# Substitutions in a nanobody against a putative pterin-4-alpha-carbinolamine dehydratase

The target is a putative bacterial pterin-4-alpha-carbinolamine dehydratase: MVTDNESLPLARKRCIPCEGGVDPLTKEQAEELLKQLNPEWTLVEGAGLLARSFSFPNYKKTIIFVNKVAAIAEGENHHPDMTVSYDNVGVELSTHAIDGLSENDFIVAAKIDELEA

The starting binder is a nanobody (VHH): QLQLVESGGGLVQAGGSLRLSCTASGSSYYMGWFRQGPGKEREFVAYIRIINGRTYYADSVKGRFTISRDNAKNTLYLQMNSLKSEDTAVYYCAAIQFVGEPWSVWGKGTRVTVSS

Predicted starting complex, target first:
């Protein structure tokens, strides 16, 4: 089960609970996973944070996106922080239990990429 | 227009403590500290997420340094305890103004020298 998850593209994987005591991804590991995402995702330098901003033509489309992200997050039990305005959603992913990034952050980001309208 | 001004650098003996301050002229999404030692690349030290106060530290400083912020004064602090010679660097305050952006606003830096 776990080994099958490692062979899949990120968007097809399932998040695995990340308990404390597991090391965060190294910079090199995170940069490799970043290559699999939309190039607008950024690794915040030194910070254990994966972030992207999304823009929309109006509030209706903004909120539709928020709800789609919320559905992904609930399905994976791994939740981004979102900053929502009239026409913009800032999405930030990290794994608090390990004070850094885990593959789960990249899995959720990849599933968000598939929402592209 | 966001401007960051650091202060509090100086000479300190190993094992000592020092507190750096960074006054910001406006709002930002993240604030943090970086440092650049002699002949080295600039490296991350710590950050704080402004809206909820969440902090993150480089492994080399965990347990010794504490980042904090006074919202009323719009001032970021770095309390540095148990200083080591390898902490000698110019320390820069930095900010991210918008989600998904890099660290784009930088102070001029304040020098910390830790003598053995």
């Amino acid at each position: 089960m776990v080994t099958d998850n490692e062979s899949l593209p990120l968007a097809r994987k399932r998040c695995i609970p990340c308990e404390g005591g597991v090391d965060p991804l190294t910079k090199e590991q995170a940069e490799e996973l970043l290559k699999q995402l939309n190039p607008e995702w950024t690794l915040v330098e030194g910070a254990g944070l994966l972030a992207r901003s999304f823009s929309f033509p109006n509030y209706k489309k903004t909120i539709i996106f928020v709800n789609k992200v919320a559905a992904i997050a609930e399905g994976e039990n791994h939740h981004p922080d979102m900053t929502v305005s009239y026409d913009n959603v800032g999405v930030e992913l990290s794994t608090h239990a390990i004070d850094g990034l885990s593959e789960n952050d990249f899995i959720v980001a990849a599933k968000i990429d598939e929402l592209e309208a | 227009q966001l401007q960051l001004v650091e202060s509090g650098g100086g000479l300190v003996q190993a094992g000592g403590s020092l507190r750096l301050s960074c006054t910001a002229s406006g709002s930002s999404y993240y604030m943090g500290w970086f440092r650049q030692g002699p002949g080295k690349e600039r490296e991350f030290v710590a950050y704080i997420r402004i809206i909820n106060g969440r902090t993150y530290y480089a492994d080399s400083v965990k347990g010794r340094f504490t980042i904090s912020r006074d919202n009323a004064k719009n001032t970021l602090y770095l309390q540095m305890n148990s200083l080591k010679s390898e902490d000698t660097a110019v320390y820069y305050c930095a900010a991210i103004q918008f989600v998904g952006e890099p660290w784009s606003v930088w102070g001029k830096g304040t020098r910390v020298t830790v003598s053995s």

The target site spans strand residues Ala51, Arg52, Ser53, Asp81, Thr83, Gly90, Val91 and Glu92, and loop residues Thr42, Val44, Glu45, Gly46, Leu49, His96 and Asp99. Numbering is sequential along each chain, not by an antibody scheme.

All structures and outcomes here are computed from predicted interfaces, not measured. Each variant is built on, and compared with, the best design so far, called the incumbent.

Variant 1. The substitution p.Val99Glu puts an acid in the binder's CDR3 loop. The starting design cannot be placed reliably on the target, so the valine's partners are unknown. Swapping in glutamate is predicted to leave a weaker binder. The variant's placement is also uncertain, so contacts offer no explanation.

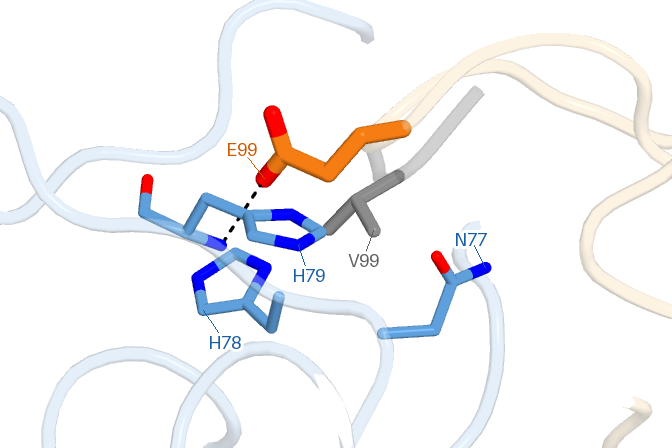
Binder p.Val99Glu near target Asn77, His78 and His79, with the old binder overlaid on the new pose (old side chain gray, new orange, target residues blue). Each close-up shows one of several predicted models, with close polar atoms joined by dashes; only those that persist from model to model count as bonds in the text.

Variant 2. In CDR2, p.Arg49Leu trades a long cation, with no assignable partners, for a branched hydrocarbon. Checked in silico, it looks like a downgrade. No dependable pose emerges to show whether charge or reach matters.

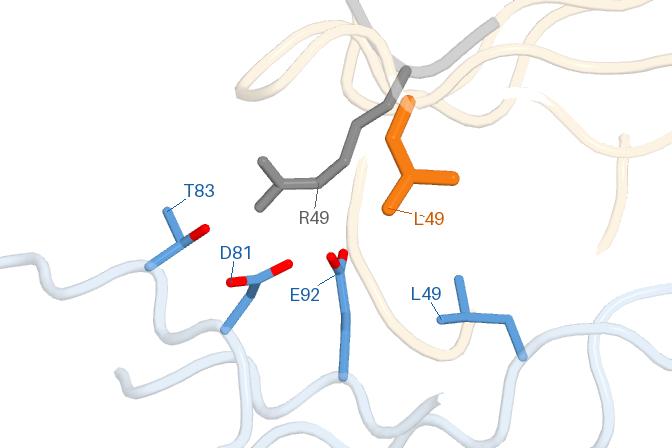
Binder p.Arg49Leu with target Leu49, Asp81, Thr83 and Glu92.

Variant 3. With p.Arg49Tyr, the same arginine gives way to an aromatic ring bearing a hydroxyl. As a result, predicted affinity is lost. The pose remains unresolved, although two unlike neutral replacements faring worse suggests that the charge is useful.

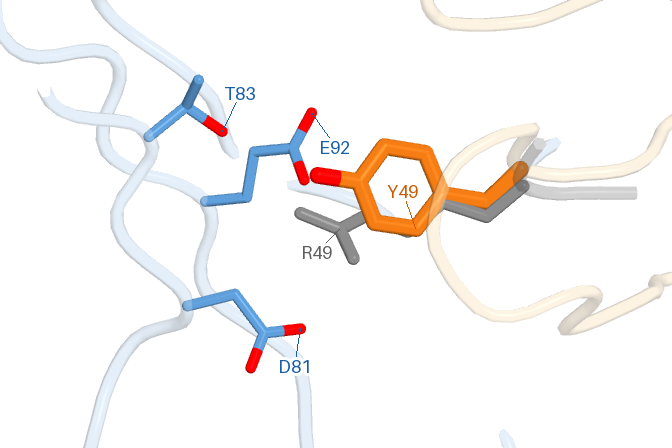
Binder p.Arg49Tyr with target Asp81, Thr83 and Glu92.

Variant 4. The pair p.Tyr47Ala/p.Gly100Leu removes a ring at the edge of CDR2 and adds bulk at a flexible CDR3 position, neither with known contacts. Swapping in both is expected to weaken binding. Without a trustworthy pose or separate tests, neither can be blamed, and the starting design stays the incumbent.

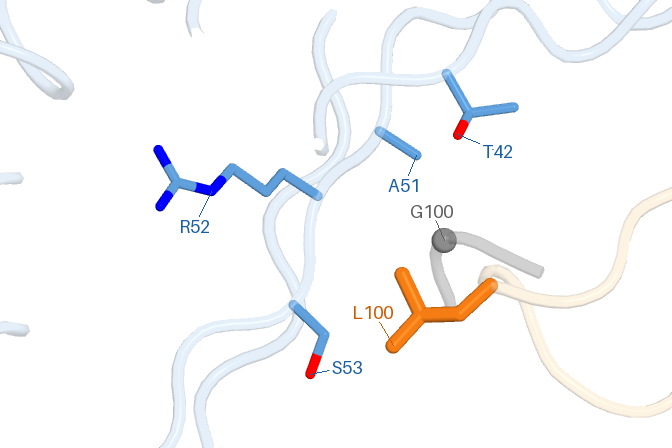
Binder p.Gly100Leu with target Thr42, Ala51, Arg52 and Ser53.

Variant 5. In CDR1, p.Tyr29His replaces a tyrosine of uncertain contacts with a smaller polar ring. In silico, this looks like an upgrade, and it becomes the incumbent. The binder now takes a defined pose, with His29 resting against target Glu92 and hydrogen-bonding to it. The benefit could come from shedding the tyrosine as much as from gaining the histidine.

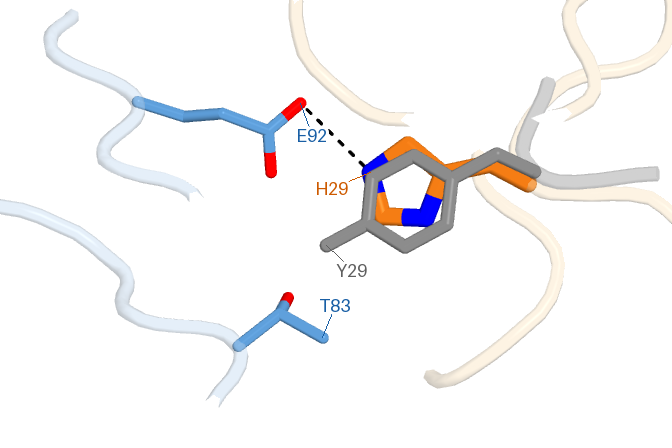
Binder p.Tyr29His with target Thr83 and Glu92.

Variant 6. The substitution p.His29Leu replaces the ring bonded to target Glu92 with a nonpolar side chain. As a result, predicted affinity is neither gained nor lost, and His29 stays. Leucine only grazes target Glu92, which suggests that the hydrogen bond contributes little overall.

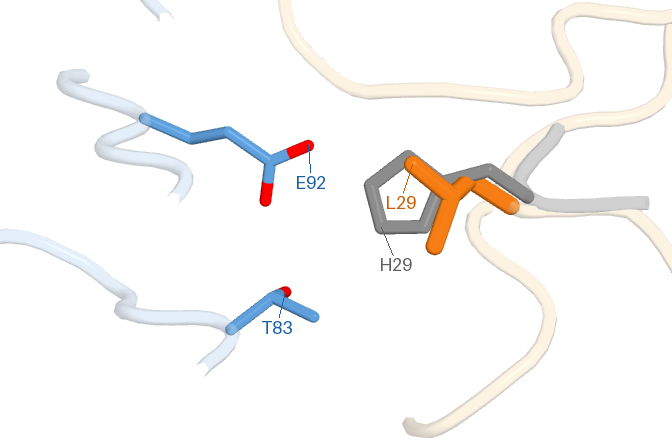
Binder p.His29Leu with target Thr83 and Glu92.

Variant 7. The pair p.His29Arg/p.Val99Ile changes that histidine and enlarges the valine lying against target Gly90 and Glu92. Swapping in both is predicted to leave an equally good binder, so neither is kept. Arg29 merely brushes target Thr83, while Ile99 retains the valine's contacts. Binder Phe44 gains packing with target Glu45, and binder Tyr47 with target Val44 and Leu49. Meanwhile, binder Arg42 and Trp103 lose polar links to target Glu45, and binder Tyr30 loses packing with target Glu92. These shifts may cancel.

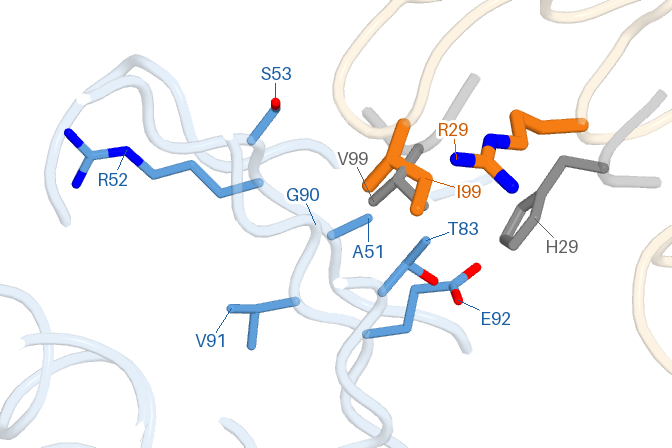
Binder p.His29Arg/p.Val99Ile with target residues including Thr83, Gly90 and Glu92.

Variant 8. In CDR3, p.Ile96Val/p.Gly100His shortens an isoleucine that skims target Val44 and enlarges a glycine lightly touching target Thr42 and Ala51. Checked in silico, this looks like a large downgrade. The binder no longer docks reliably. Histidine may crowd the target or restrict the loop, but its effect is not isolated.

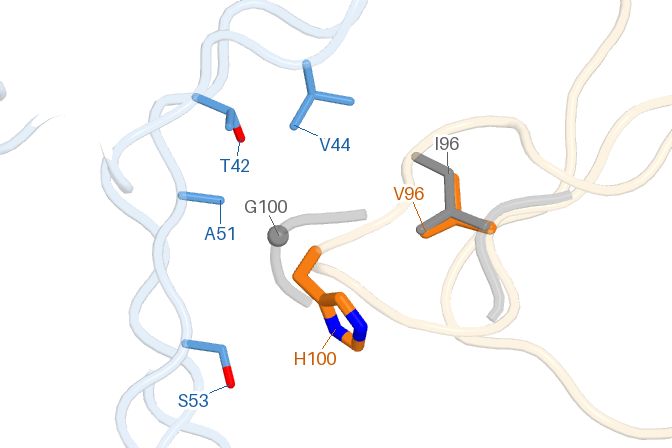
Binder p.Ile96Val/p.Gly100His, overlaid on the earlier pose, with target Thr42, Val44, Ala51 and Ser53.

Variant 9. The substitution p.Arg49Tyr returns, now with the arginine lying against target Asp81 and forming a salt bridge to target Glu92. As a result of the change, computed affinity is lost. Tyrosine makes only glancing contact with target Thr83. The acidic patch probably favors a long cation, consistent with the earlier replacements here.

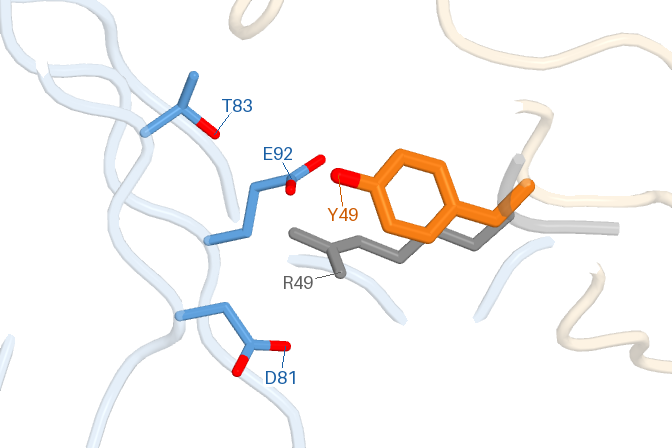
Binder p.Arg49Tyr beside target Asp81, Thr83 and Glu92.

Variant 10. In CDR3, p.Phe98Arg replaces a hydrophobic ring that has no lasting target contact. Swapping in arginine is predicted to give a stronger binder, the new incumbent. Arg98 finds no steady partner either, so contacts do not explain the gain. Longer-range attraction to the acidic site is one possibility.

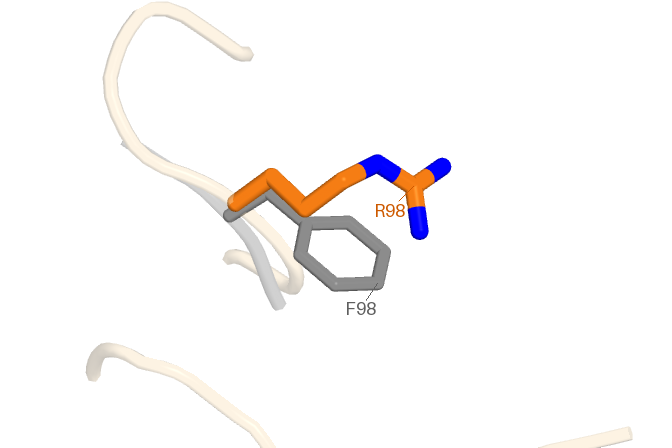
Binder p.Phe98Arg, with no target residue close enough to draw.

Variant 11. At the far end of CDR2, p.Tyr56Ser removes a ring that leans on target Ala47 and Asp99 and hydrogen-bonds to the latter's backbone. In silico, it looks like a wash, and Tyr56 stays. Serine scarcely reaches either residue, and binder His29 loses its packing with target Glu92. The ring's contacts appear dispensable.

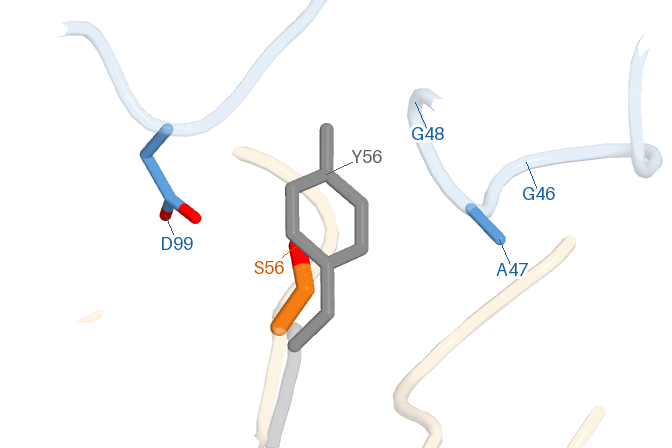
Binder p.Tyr56Ser with target Gly46, Ala47, Gly48 and Asp99.

Variant 12. The CDR2 substitution p.Arg54Gln neutralizes an arginine that forms a salt bridge with target Asp81 and both packs against and hydrogen-bonds to target His96. As a result, predicted affinity is lost. Glutamine keeps only the hydrogen bond. Binder Arg49 picks up a bridge to target Asp81, and binder Trp103 settles against target Glu45, but these apparently cannot replace the arginine's charge and packing.

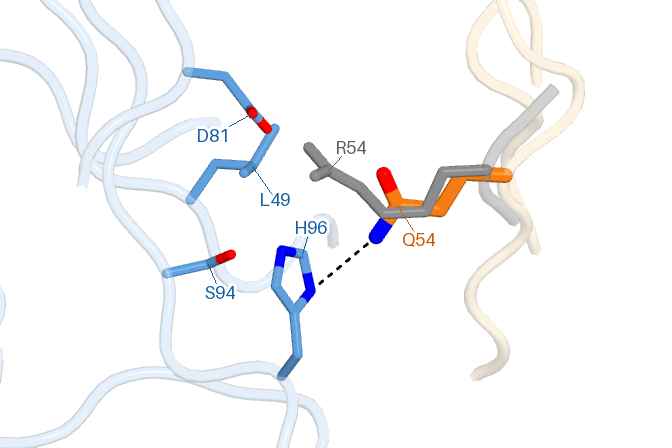
Binder p.Arg54Gln with target Leu49, Asp81, Ser94 and His96.

Variant 13. Also in CDR2, p.Asn52Arg adds a cation where asparagine has no persistent target partner. Swapping it in is expected to leave a weaker binder. Arg52 finds no partner, while binder Arg54 loses its packing against target His96, perhaps through a change in loop shape. Extra positive charge is evidently not enough, even near an acidic site.

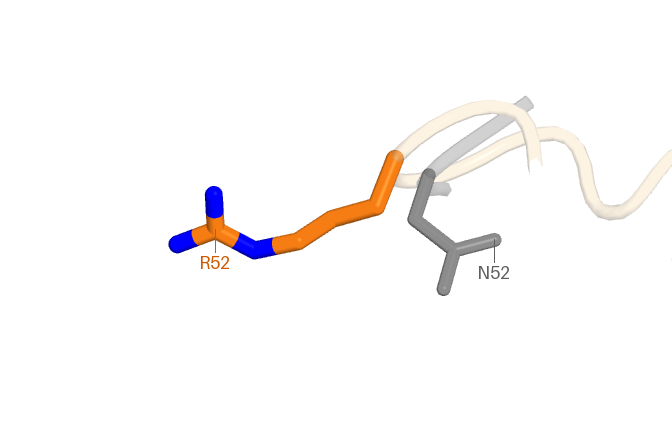
Binder p.Asn52Arg, with no target residue near enough to show.

Variant 14. The pair p.His29Tyr/p.Val99Pro replaces the histidine bonded to target Glu92 and the valine packed against target Gly90 and Glu92. Checked in silico, it looks like a large downgrade. Both new residues engage target Thr83 instead, tyrosine by a hydrogen bond and proline by packing, and binder Arg54 loses its bridge to target Asp81. Disengaging from these acids is a plausible cause.

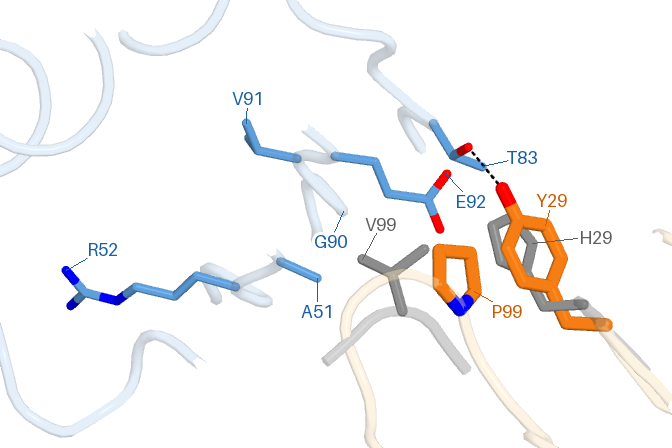
Binder p.His29Tyr/p.Val99Pro with target residues including Thr83, Gly90 and Glu92.

Variant 15. Alone, p.Val99Pro changes the valine that covers target Gly90 and Glu92. As a result, modelled affinity is lost, though less than with the pair. Proline again moves to target Thr83, possibly because its constrained backbone redirects CDR3. The comparison suggests that Tyr29 adds its own penalty.

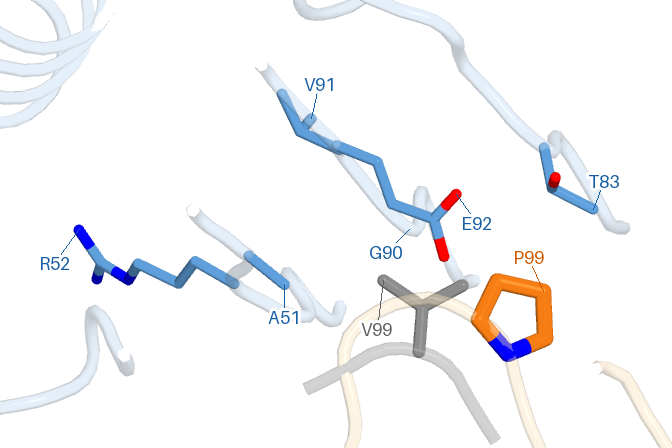
Binder p.Val99Pro with target residues including Thr83, Gly90 and Glu92.

Variant 16. The pair p.Ile51Pro/p.Tyr56Ser alters a CDR2 isoleucine without stable target contacts and the tyrosine resting on target Ala47 and Asp99. Swapping in both is predicted to strengthen binding, and both are carried forward. Ser56 hydrogen-bonds to target Asp99, binder Trp103 gains packing against target Glu45, and Pro51 has no steady partner. Since serine alone is neutral, proline or the combination seems responsible, perhaps by shaping the loop.

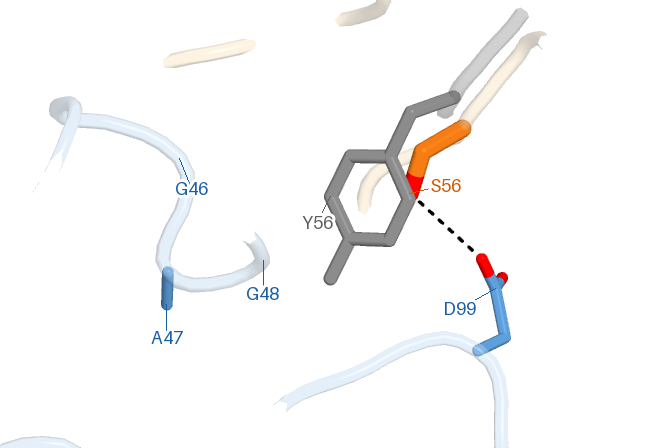
Binder p.Tyr56Ser beside target Gly46, Ala47, Gly48 and Asp99.

Variant 17. The pair p.Arg49Ser/p.Ser56Tyr shortens the arginine spanning target Asp81 and Glu92 and replaces the serine bonded to target Asp99. In silico, this looks like a large downgrade. Ser49 holds no steady contact, Tyr56 lies against target Gly46 and Ala47, and binder Trp103 loses its packing with target Glu45. The missing salt bridge probably contributes, although the two effects are not separated.

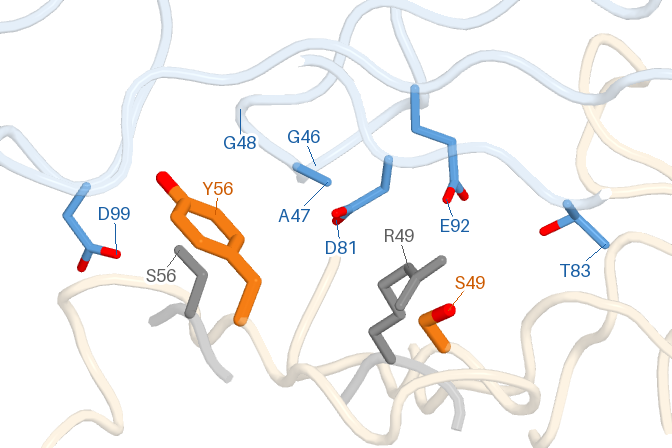
Binder p.Arg49Ser/p.Ser56Tyr with target residues including Gly46, Ala47, Asp81, Glu92 and Asp99.

The best design is variant 16, carrying p.Tyr29His/p.Ile51Pro/p.Tyr56Ser/p.Phe98Arg: QLQLVESGGGLVQAGGSLRLSCTASGSSHYMGWFRQGPGKEREFVAYIRIPNGRTSYADSVKGRFTISRDNAKNTLYLQMNSLKSEDTAVYYCAAIQRVGEPWSVWGKGTRVTVSS

It is predicted to bind far better than the start, with moderate confidence in its interface.

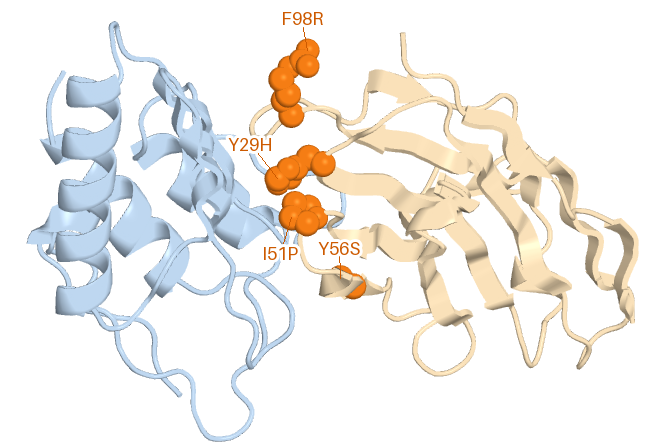
The final complex, with the target pale blue, the binder pale orange and side chains that differ from the start as orange spheres.

Against this target, the predictions favor long cations positioned to meet its acids. Binder Arg49 pairs with target Glu92, and binder Arg54 with target Asp81 while also engaging target His96. Every variant replacing either has lower predicted affinity. Binder Arg42 and Lys62, never varied, bridge to target Glu45 and Asp99, respectively. Binder aromatics Tyr30, Phe34, Phe44, Tyr47 and Trp103 cover the target loop from Val44 to Leu49, though none is tested alone.

The predictions also favor a branched hydrophobic residue at binder position 99, against target Gly90 and Glu92, and histidine or leucine at binder position 29. Binder Ser56 is favored together with Pro51, and Arg98 helps without a steady contact. On the binder, the predictions argue against tyrosine at 29, glutamate or proline at 99, and arginine at 52. Enlarging Gly100 also looks risky, although that evidence comes only from paired substitutions.